A tryptophan on one of the target's helices is the most distinctive residue of this site, a broad aromatic ring near a second helix that displays alanine and leucine. The target is an ImmA/IrrE family metallo-endopeptidase from Actinomycetes, and the binder is a nanobody. Nothing here has been made or assayed: structures and binding outcomes alike are computed predictions.

Target sequence: MTMTMKRQGAMMQTIGRAYDPYEHARALGVKVVYRKLRTANGLWIPDLNTICLQTRMRSIHERSVLTHEIGHVWLGHTDATPRQEVQADRWASRKLIDFTELRRAAALTDDPGIWCHELNVSAKLLSRYMSDSRAS

Starting nanobody: DVQLQESGGGLVQAGGSLRLSCAASGSRLIDYANGWWRQAPGKEREFVARILPSGSTRLADSVKGRFTISIDSAENTLALQMNRLKPEDTAVYYCFAFSSRLYWGQGTQVTVSS

Predicted starting complex, target first:
Amino acid sequence: MTMTMKRQGAMMQTIGRAYDPYEHARALGVKVVYRKLRTANGLWIPDLNTICLQTRMRSIHERSVLTHEIGHVWLGHTDATPRQEVQADRWASRKLIDFTELRRAAALTDDPGIWCHELNVSAKLLSRYMSDSRAS
Amino acid sequence: DVQLQESGGGLVQAGGSLRLSCAASGSRLIDYANGWWRQAPGKEREFVARILPSGSTRLADSVKGRFTISIDSAENTLALQMNRLKPEDTAVYYCFAFSSRLYWGQGTQVTVSS
């Protein structure tokens, strides 16, 4: 899965890796800051080009929350409508969940909690992915 | 898996213009977030501009009003039009494409003489 190129003075190839939402936000020039948030673990503020993340969020879920907020950026969302929240979850689930890896985990256990752990993804995004896969 | 190749860099006098181009192969740029970063000697890379699949653009404050970013989907190229260039715009300019992985071009040198 990870590709490493060994060449001297030659063309550099991109090393393949799992999706990295911190790298993505940075590449897009989006500022990521940590703040106390009353009702959410993440917030996209378009006017400030800033994603705010909850300061005391459990680390296991931060990757999923940040990816969700990048979904708002990618999709051009400027409001917080229920439809836009579903769209951001759908986008994030597709970035974080690889079908082959999910199938492999599901072959080993029926416990969705273990799938979340193995895929390093929140239950919310896994549920979104499963719902969308069934519909298609 | 997209490969990116920048062109259009060079030496230009302050107040001049350059148009950078980034040709892509392997995938269609319209399905990616695309943009430009730059790196001056001894400095960290600096965000310049990006364009999203939605068509949304953002430019760094230091280049707003002078630079324009666009995609030609038929030619599968990303462009950065740079007008009213200043010596502080001197840098290596890198294009990028990002959907699930970040891909960088090799960079093209822009030198703005006073």

Numbering runs sequentially along each chain, not by an antibody scheme, and all mutations are in the binder. At the start, the binder's A33 and P53 rest against that tryptophan, W74. Its framework residues W37 and F47 cover the target's R26 to G29, while CDR2 and CDR3 close around the target's A27 and L28.

Step 1. What do P53V in CDR2 and F96Y in CDR3 do to the starting design?

Result: Predicted binding is greatly reduced, and the nanobody cannot be placed reliably. P53 lay against the target's W74, and F96 against A27 and L28. Losing proline's rigidity or bringing a hydroxyl to a nonpolar patch could each be responsible. Both mutations are dropped.

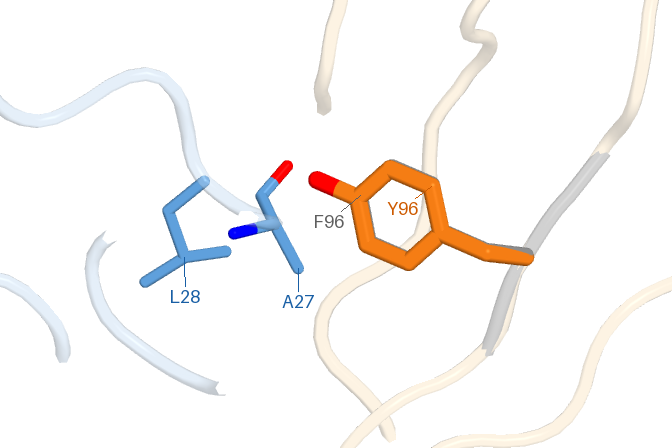
F96Y overlaid on the earlier pose near A27 and L28, with the old side chain gray, the new one orange and target residues blue. Each close-up shows one of several predicted models, with close polar atoms joined by dashes; the text follows the consensus of the predictions, so the two can differ.

Step 2. How does the starting design take two CDR3 mutations, F98V and S99R?

Result: The pair is predicted to impair binding severely. F98 spanned the target's Y19, E23, H24 and A27, whereas valine reaches only H24. R99 keeps a backbone hydrogen bond to the target's K95 and adds contact with W74, but the pose shifts and the binder's L102 leaves E23. Neither change is kept.

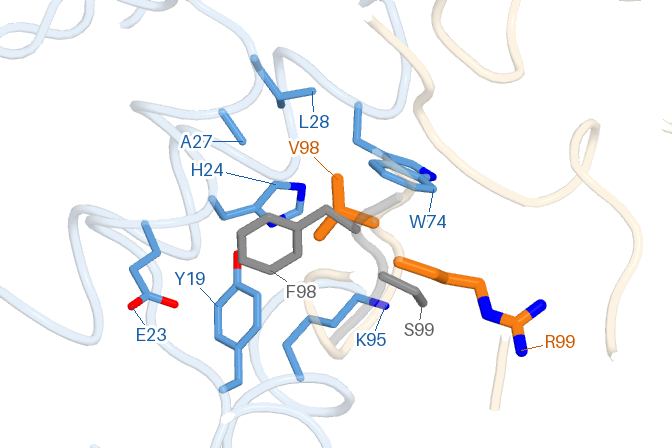
F98V and S99R with the target's Y19, E23, H24, A27, L28, W74 and K95.

Step 3. What if S99R is paired with R58A in CDR2?

Result: Predicted binding is improved, making this the best design so far. R99 again lies against the target's W74, and the binder's S100 gains a hydrogen bond to K95. A58 gives up arginine's bond to the target's P46 backbone and only grazes N49, while the binder's R50 now hydrogen-bonds to N49 and the L28 backbone. Shortening residue 58 may make room for R50, though neither mutation can be credited alone. Both carry forward.

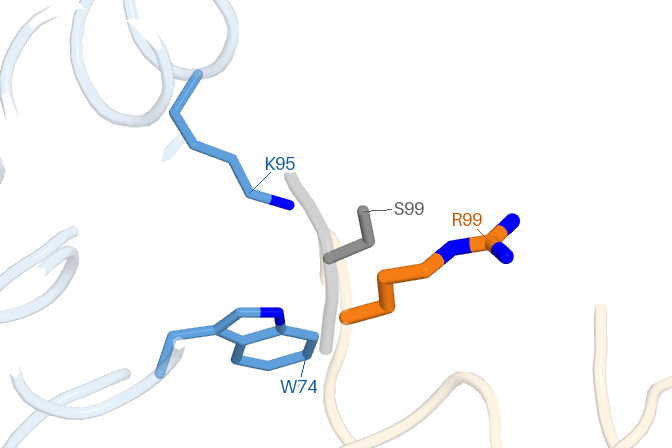
S99R beside the target's W74 and K95.

Step 4. What does P53Q do on its own?

Result: The variant is far inferior by the score to the best design so far. Glutamine keeps proline's contact with the target's W74 and even adds a hydrogen bond to it. Yet the pose shifts, separating the binder's R99 from W74 and S100 from K95. Proline probably holds CDR2 in a useful shape, so it stays.

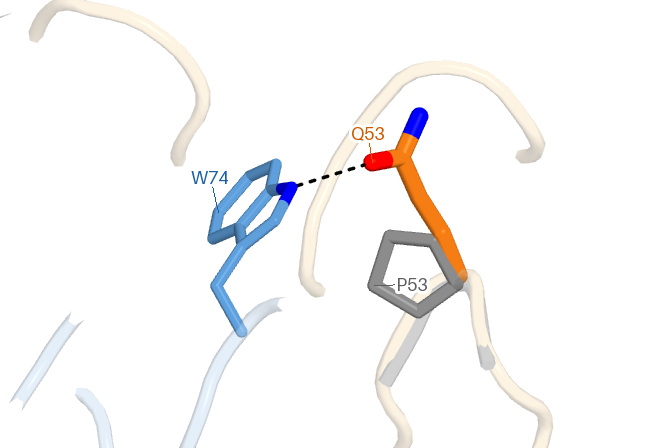
P53Q next to the target's W74.

Step 5. How does the larger ring of F98W fare?

Result: Predicted binding drops sharply. Tryptophan touches the target's E23, H24 and A27 just as phenylalanine did, but the nanobody moves, and its F96 loses L28, R99 loses W74 and S100 loses K95. The extra bulk seems to lever CDR3 out of position, and the mutation is discarded.

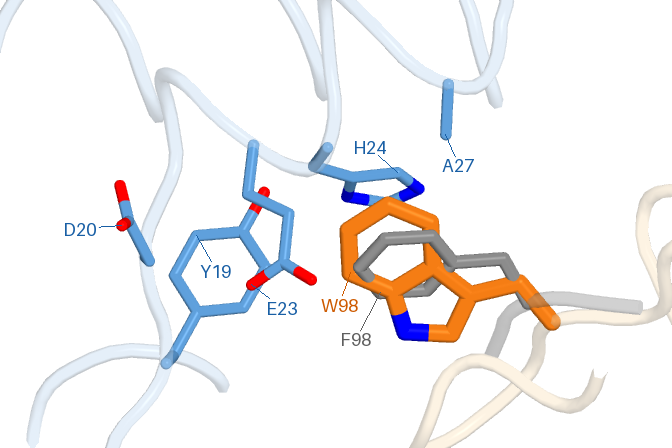
F98W with the target's Y19, D20, E23, H24 and A27.

Step 6. What comes of A58T together with R99Y?

Result: Predicted binding is essentially unchanged. Threonine, like alanine, only brushes the target's N49. Tyrosine reproduces arginine's contact with W74 and its backbone bond to K95, suggesting that position 99 need not be charged. The binder's L52 slips off L28, and the step 3 design remains the best so far.

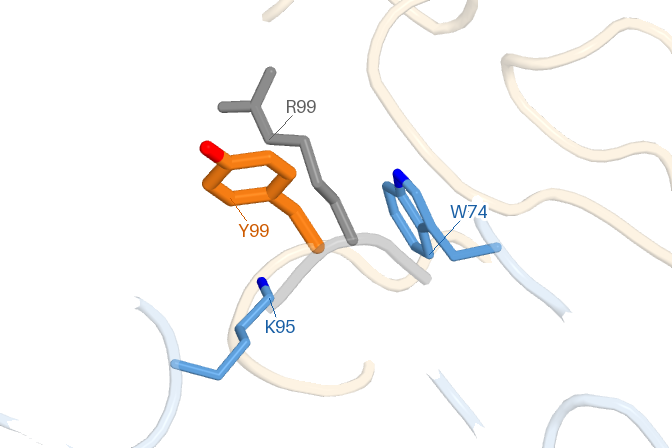
R99Y beside the target's W74 and K95.

Step 7. What happens with A33I in CDR1 and R50L in CDR2?

Result: Together they are predicted to impair binding greatly, and no dependable complex emerges. Leucine cannot make R50's hydrogen bonds to the target's N49 and L28 backbone, and isoleucine may crowd W74 where alanine fitted. Either could account for the loss, and both are set aside.

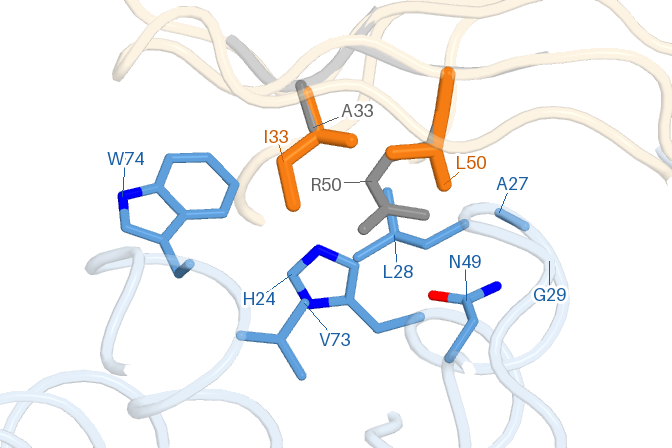
R50L and A33I overlaid on the earlier pose, with the target's H24, A27, L28, G29, N49, V73 and W74.

Step 8. How does F98V behave alongside A58Y?

Result: The score puts this variant about level with the best design so far, which stands. Y58 makes fuller contact with the target's N49, V98 keeps only H24, and the binder's L52 loses L28. Valine is therefore tolerable at 98 in this setting, unlike in step 2, though the two mutations could be offsetting each other.

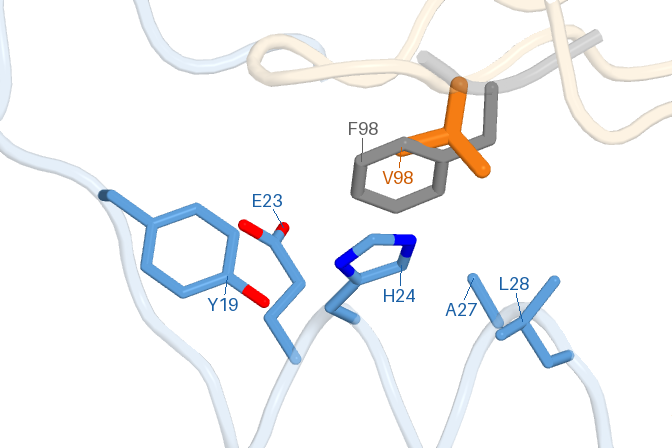
F98V with the target's Y19, E23, H24, A27 and L28.

Step 9. What is the effect of R99K alone?

Result: There is no appreciable change in predicted binding, and arginine is retained. Lysine also lies against the target's W74 and bonds to K95 through its backbone. Because that bond uses the main chain, it makes sense that arginine, tyrosine and lysine all preserve it.

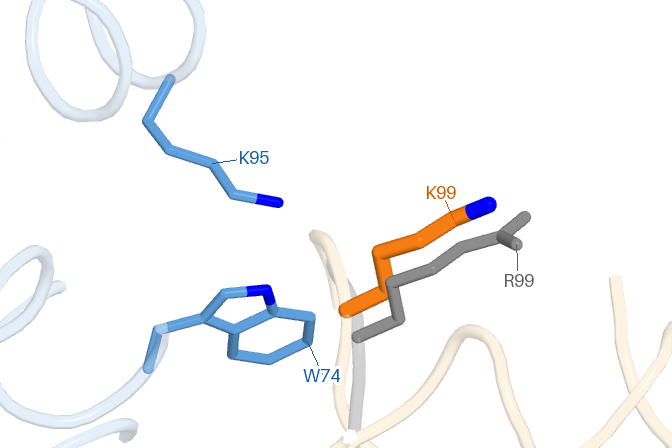
R99K beside the target's W74 and K95.

Step 10. And what of R50H alone?

Result: Predicted binding is heavily reduced, with no trustworthy pose. Arginine lay along the target's L28 while hydrogen-bonding to its backbone and to N49. Histidine can form hydrogen bonds too, but is probably too short to bridge these partners. This single mutation shows how much the model depends on R50, which stays.

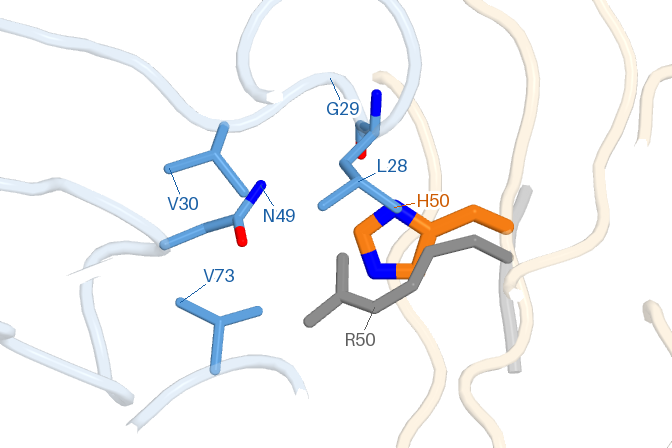
R50H with the target's L28, G29, V30, N49 and V73.

Step 11. What follows when F98V is combined with L102T in CDR3?

Result: This variant is inferior by the score and is not kept. L102 covered the target's E23 and A27, while threonine only skims A27 and Q13. V98 touches H24 and L28, but the binder's L52 and F96 both lose L28. Given step 8, suspicion falls on L102T, although shrinking two neighbors at once may be what strips the helix of its cover.

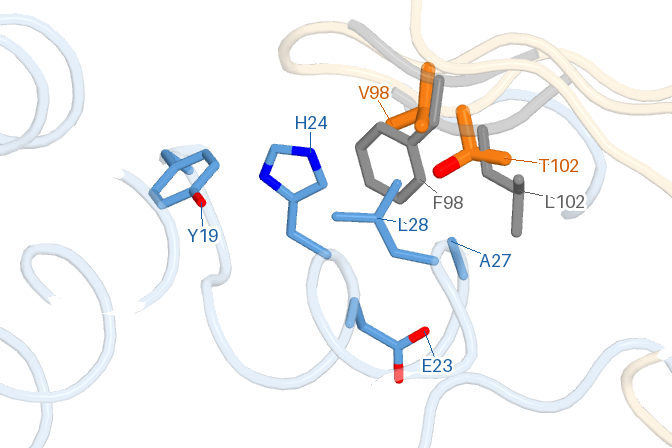
F98V and L102T with the target's Y19, E23, H24, A27 and L28.

Step 12. Where does F98I lead?

Result: This mutation is predicted to improve binding, and it joins R58A and S99R in the best design so far. Isoleucine keeps the target's H24 but gives up phenylalanine's contacts with E23 and A27, so the contacts do not explain the gain. A medium-sized branched side chain may simply sit more comfortably against this helix than a ring.

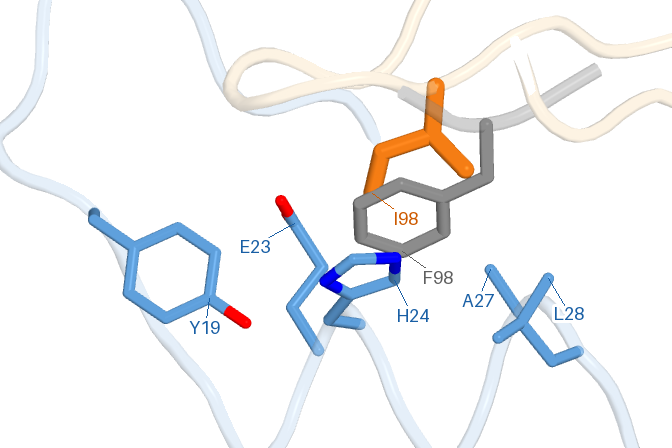
F98I with the target's Y19, E23, H24, A27 and L28.

Step 13. What do L52R in CDR2 and R99K do together?

Result: Predicted binding falls steeply, and the model finds no convincing placement. L52 sat against the target's nonpolar L28 and V73, an awkward home for a long, charged side chain. Since R99K was neutral in step 9, L52R is the likelier cause. The step 12 design stands.

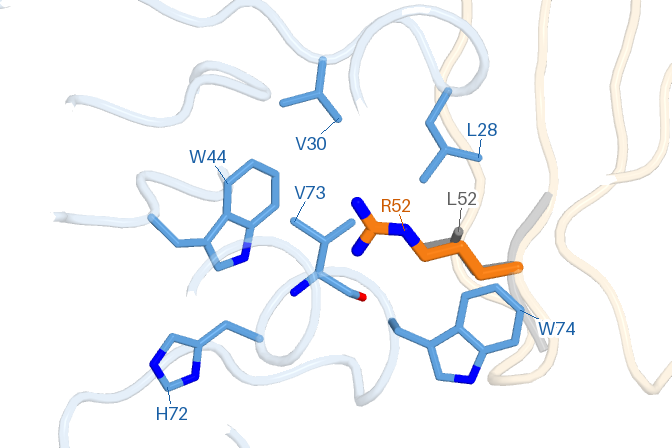
L52R overlaid on the earlier pose, with the target's L28, V30, W44, H72, V73 and W74.

Step 14. How does R50K fare with S100G in CDR3?

Result: The pair is far inferior by the score, and its pose is too uncertain to read. Lysine keeps the charge but lacks the branched tip with which R50 can bond to both the target's L28 backbone and N49. Glycine may loosen CDR3 where S100 bonded to K95. Their effects cannot be separated, and neither is adopted.

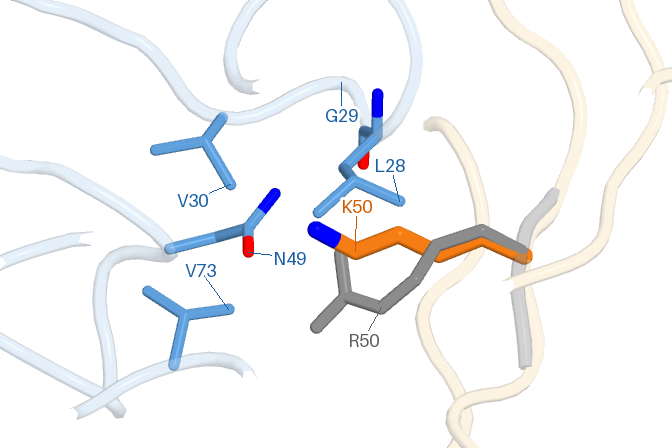
R50K overlaid on the earlier pose, with the target's L28, G29, V30, N49 and V73.

Step 15. What about F96Y with R101P, both in CDR3?

Result: A large loss of binding is predicted, without a reliable complex, so both are rejected. R101 only brushed the target's G16 and R17, but proline could distort the loop. F96Y again brings a hydroxyl toward A27 and L28. Its presence here and in step 1 is suggestive, though it is never tried alone.

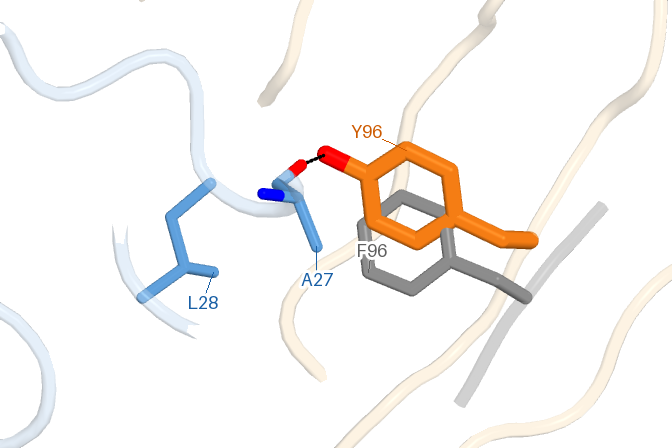
F96Y beside the target's A27 and L28.

Step 16. What do A33G in CDR1 and L52V in CDR2 bring?

Result: Predicted binding is improved, and both are kept. G33 only grazes the target's W74 and L28, while V52 holds L28 and trades V73 for W74. The binder's R99 leaves W74, but S54 now hydrogen-bonds to the backbone of W74 and G76 and rests against L75. The smaller side chains plausibly let CDR2 settle closer, with the credit belonging to the pair.

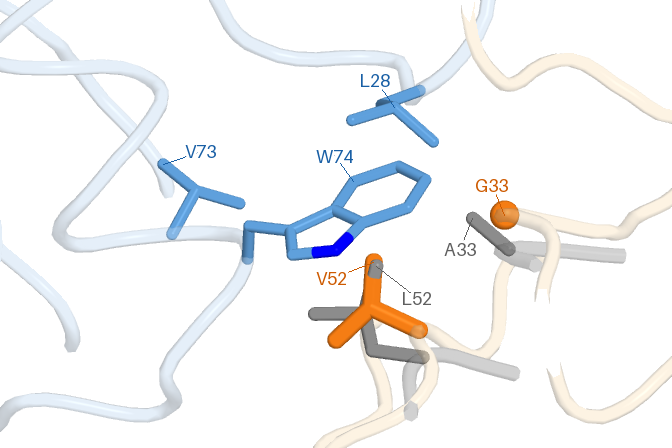
L52V and A33G with the target's L28, V73 and W74.

The best design overall carries A33G, L52V, R58A, F98I and S99R. It is far superior to the start by the score, and its interface is modelled with confidence.

Final nanobody: DVQLQESGGGLVQAGGSLRLSCAASGSRLIDYGNGWWRQAPGKEREFVARIVPSGSTALADSVKGRFTISIDSAENTLALQMNRLKPEDTAVYYCFAIRSRLYWGQGTQVTVSS

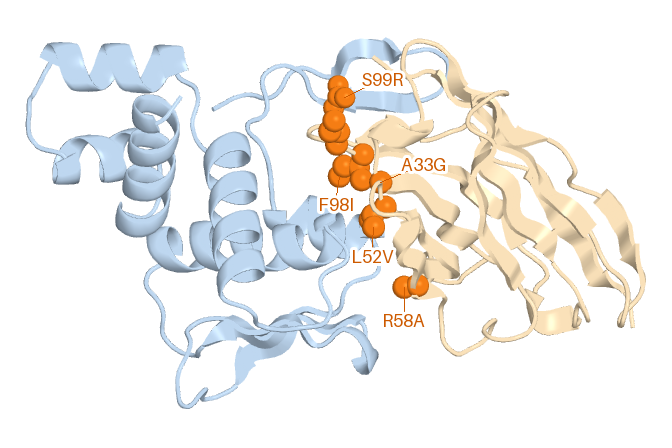
The whole final complex, with the target pale blue, the binder pale orange and side chains that differ from the start as orange spheres.

The predictions favor a binder that covers the target's A27 and L28 with hydrophobic side chains: W37, which also bonds to the A27 backbone, F47, F96 and L102. Along the same helix, by H24, isoleucine is preferred at binder position 98. At position 50 they favor arginine, bridging the target's L28 backbone and N49, since every variant replacing it fares far worse.

Around the target's W74, they favor compact residues, G33, V52 and a rigid P53, with S54 bonding to the target's backbone. The binder's 99 and 100 hold the target's K95 through hydrogen bonds, and positions 58 and 99 accept varied side chains. The predictions argue against tryptophan at 98 and replacing P53. From paired mutations, they also counsel caution with bulk at 33, charge at 52, a hydroxyl at 96 and a small polar residue at 102.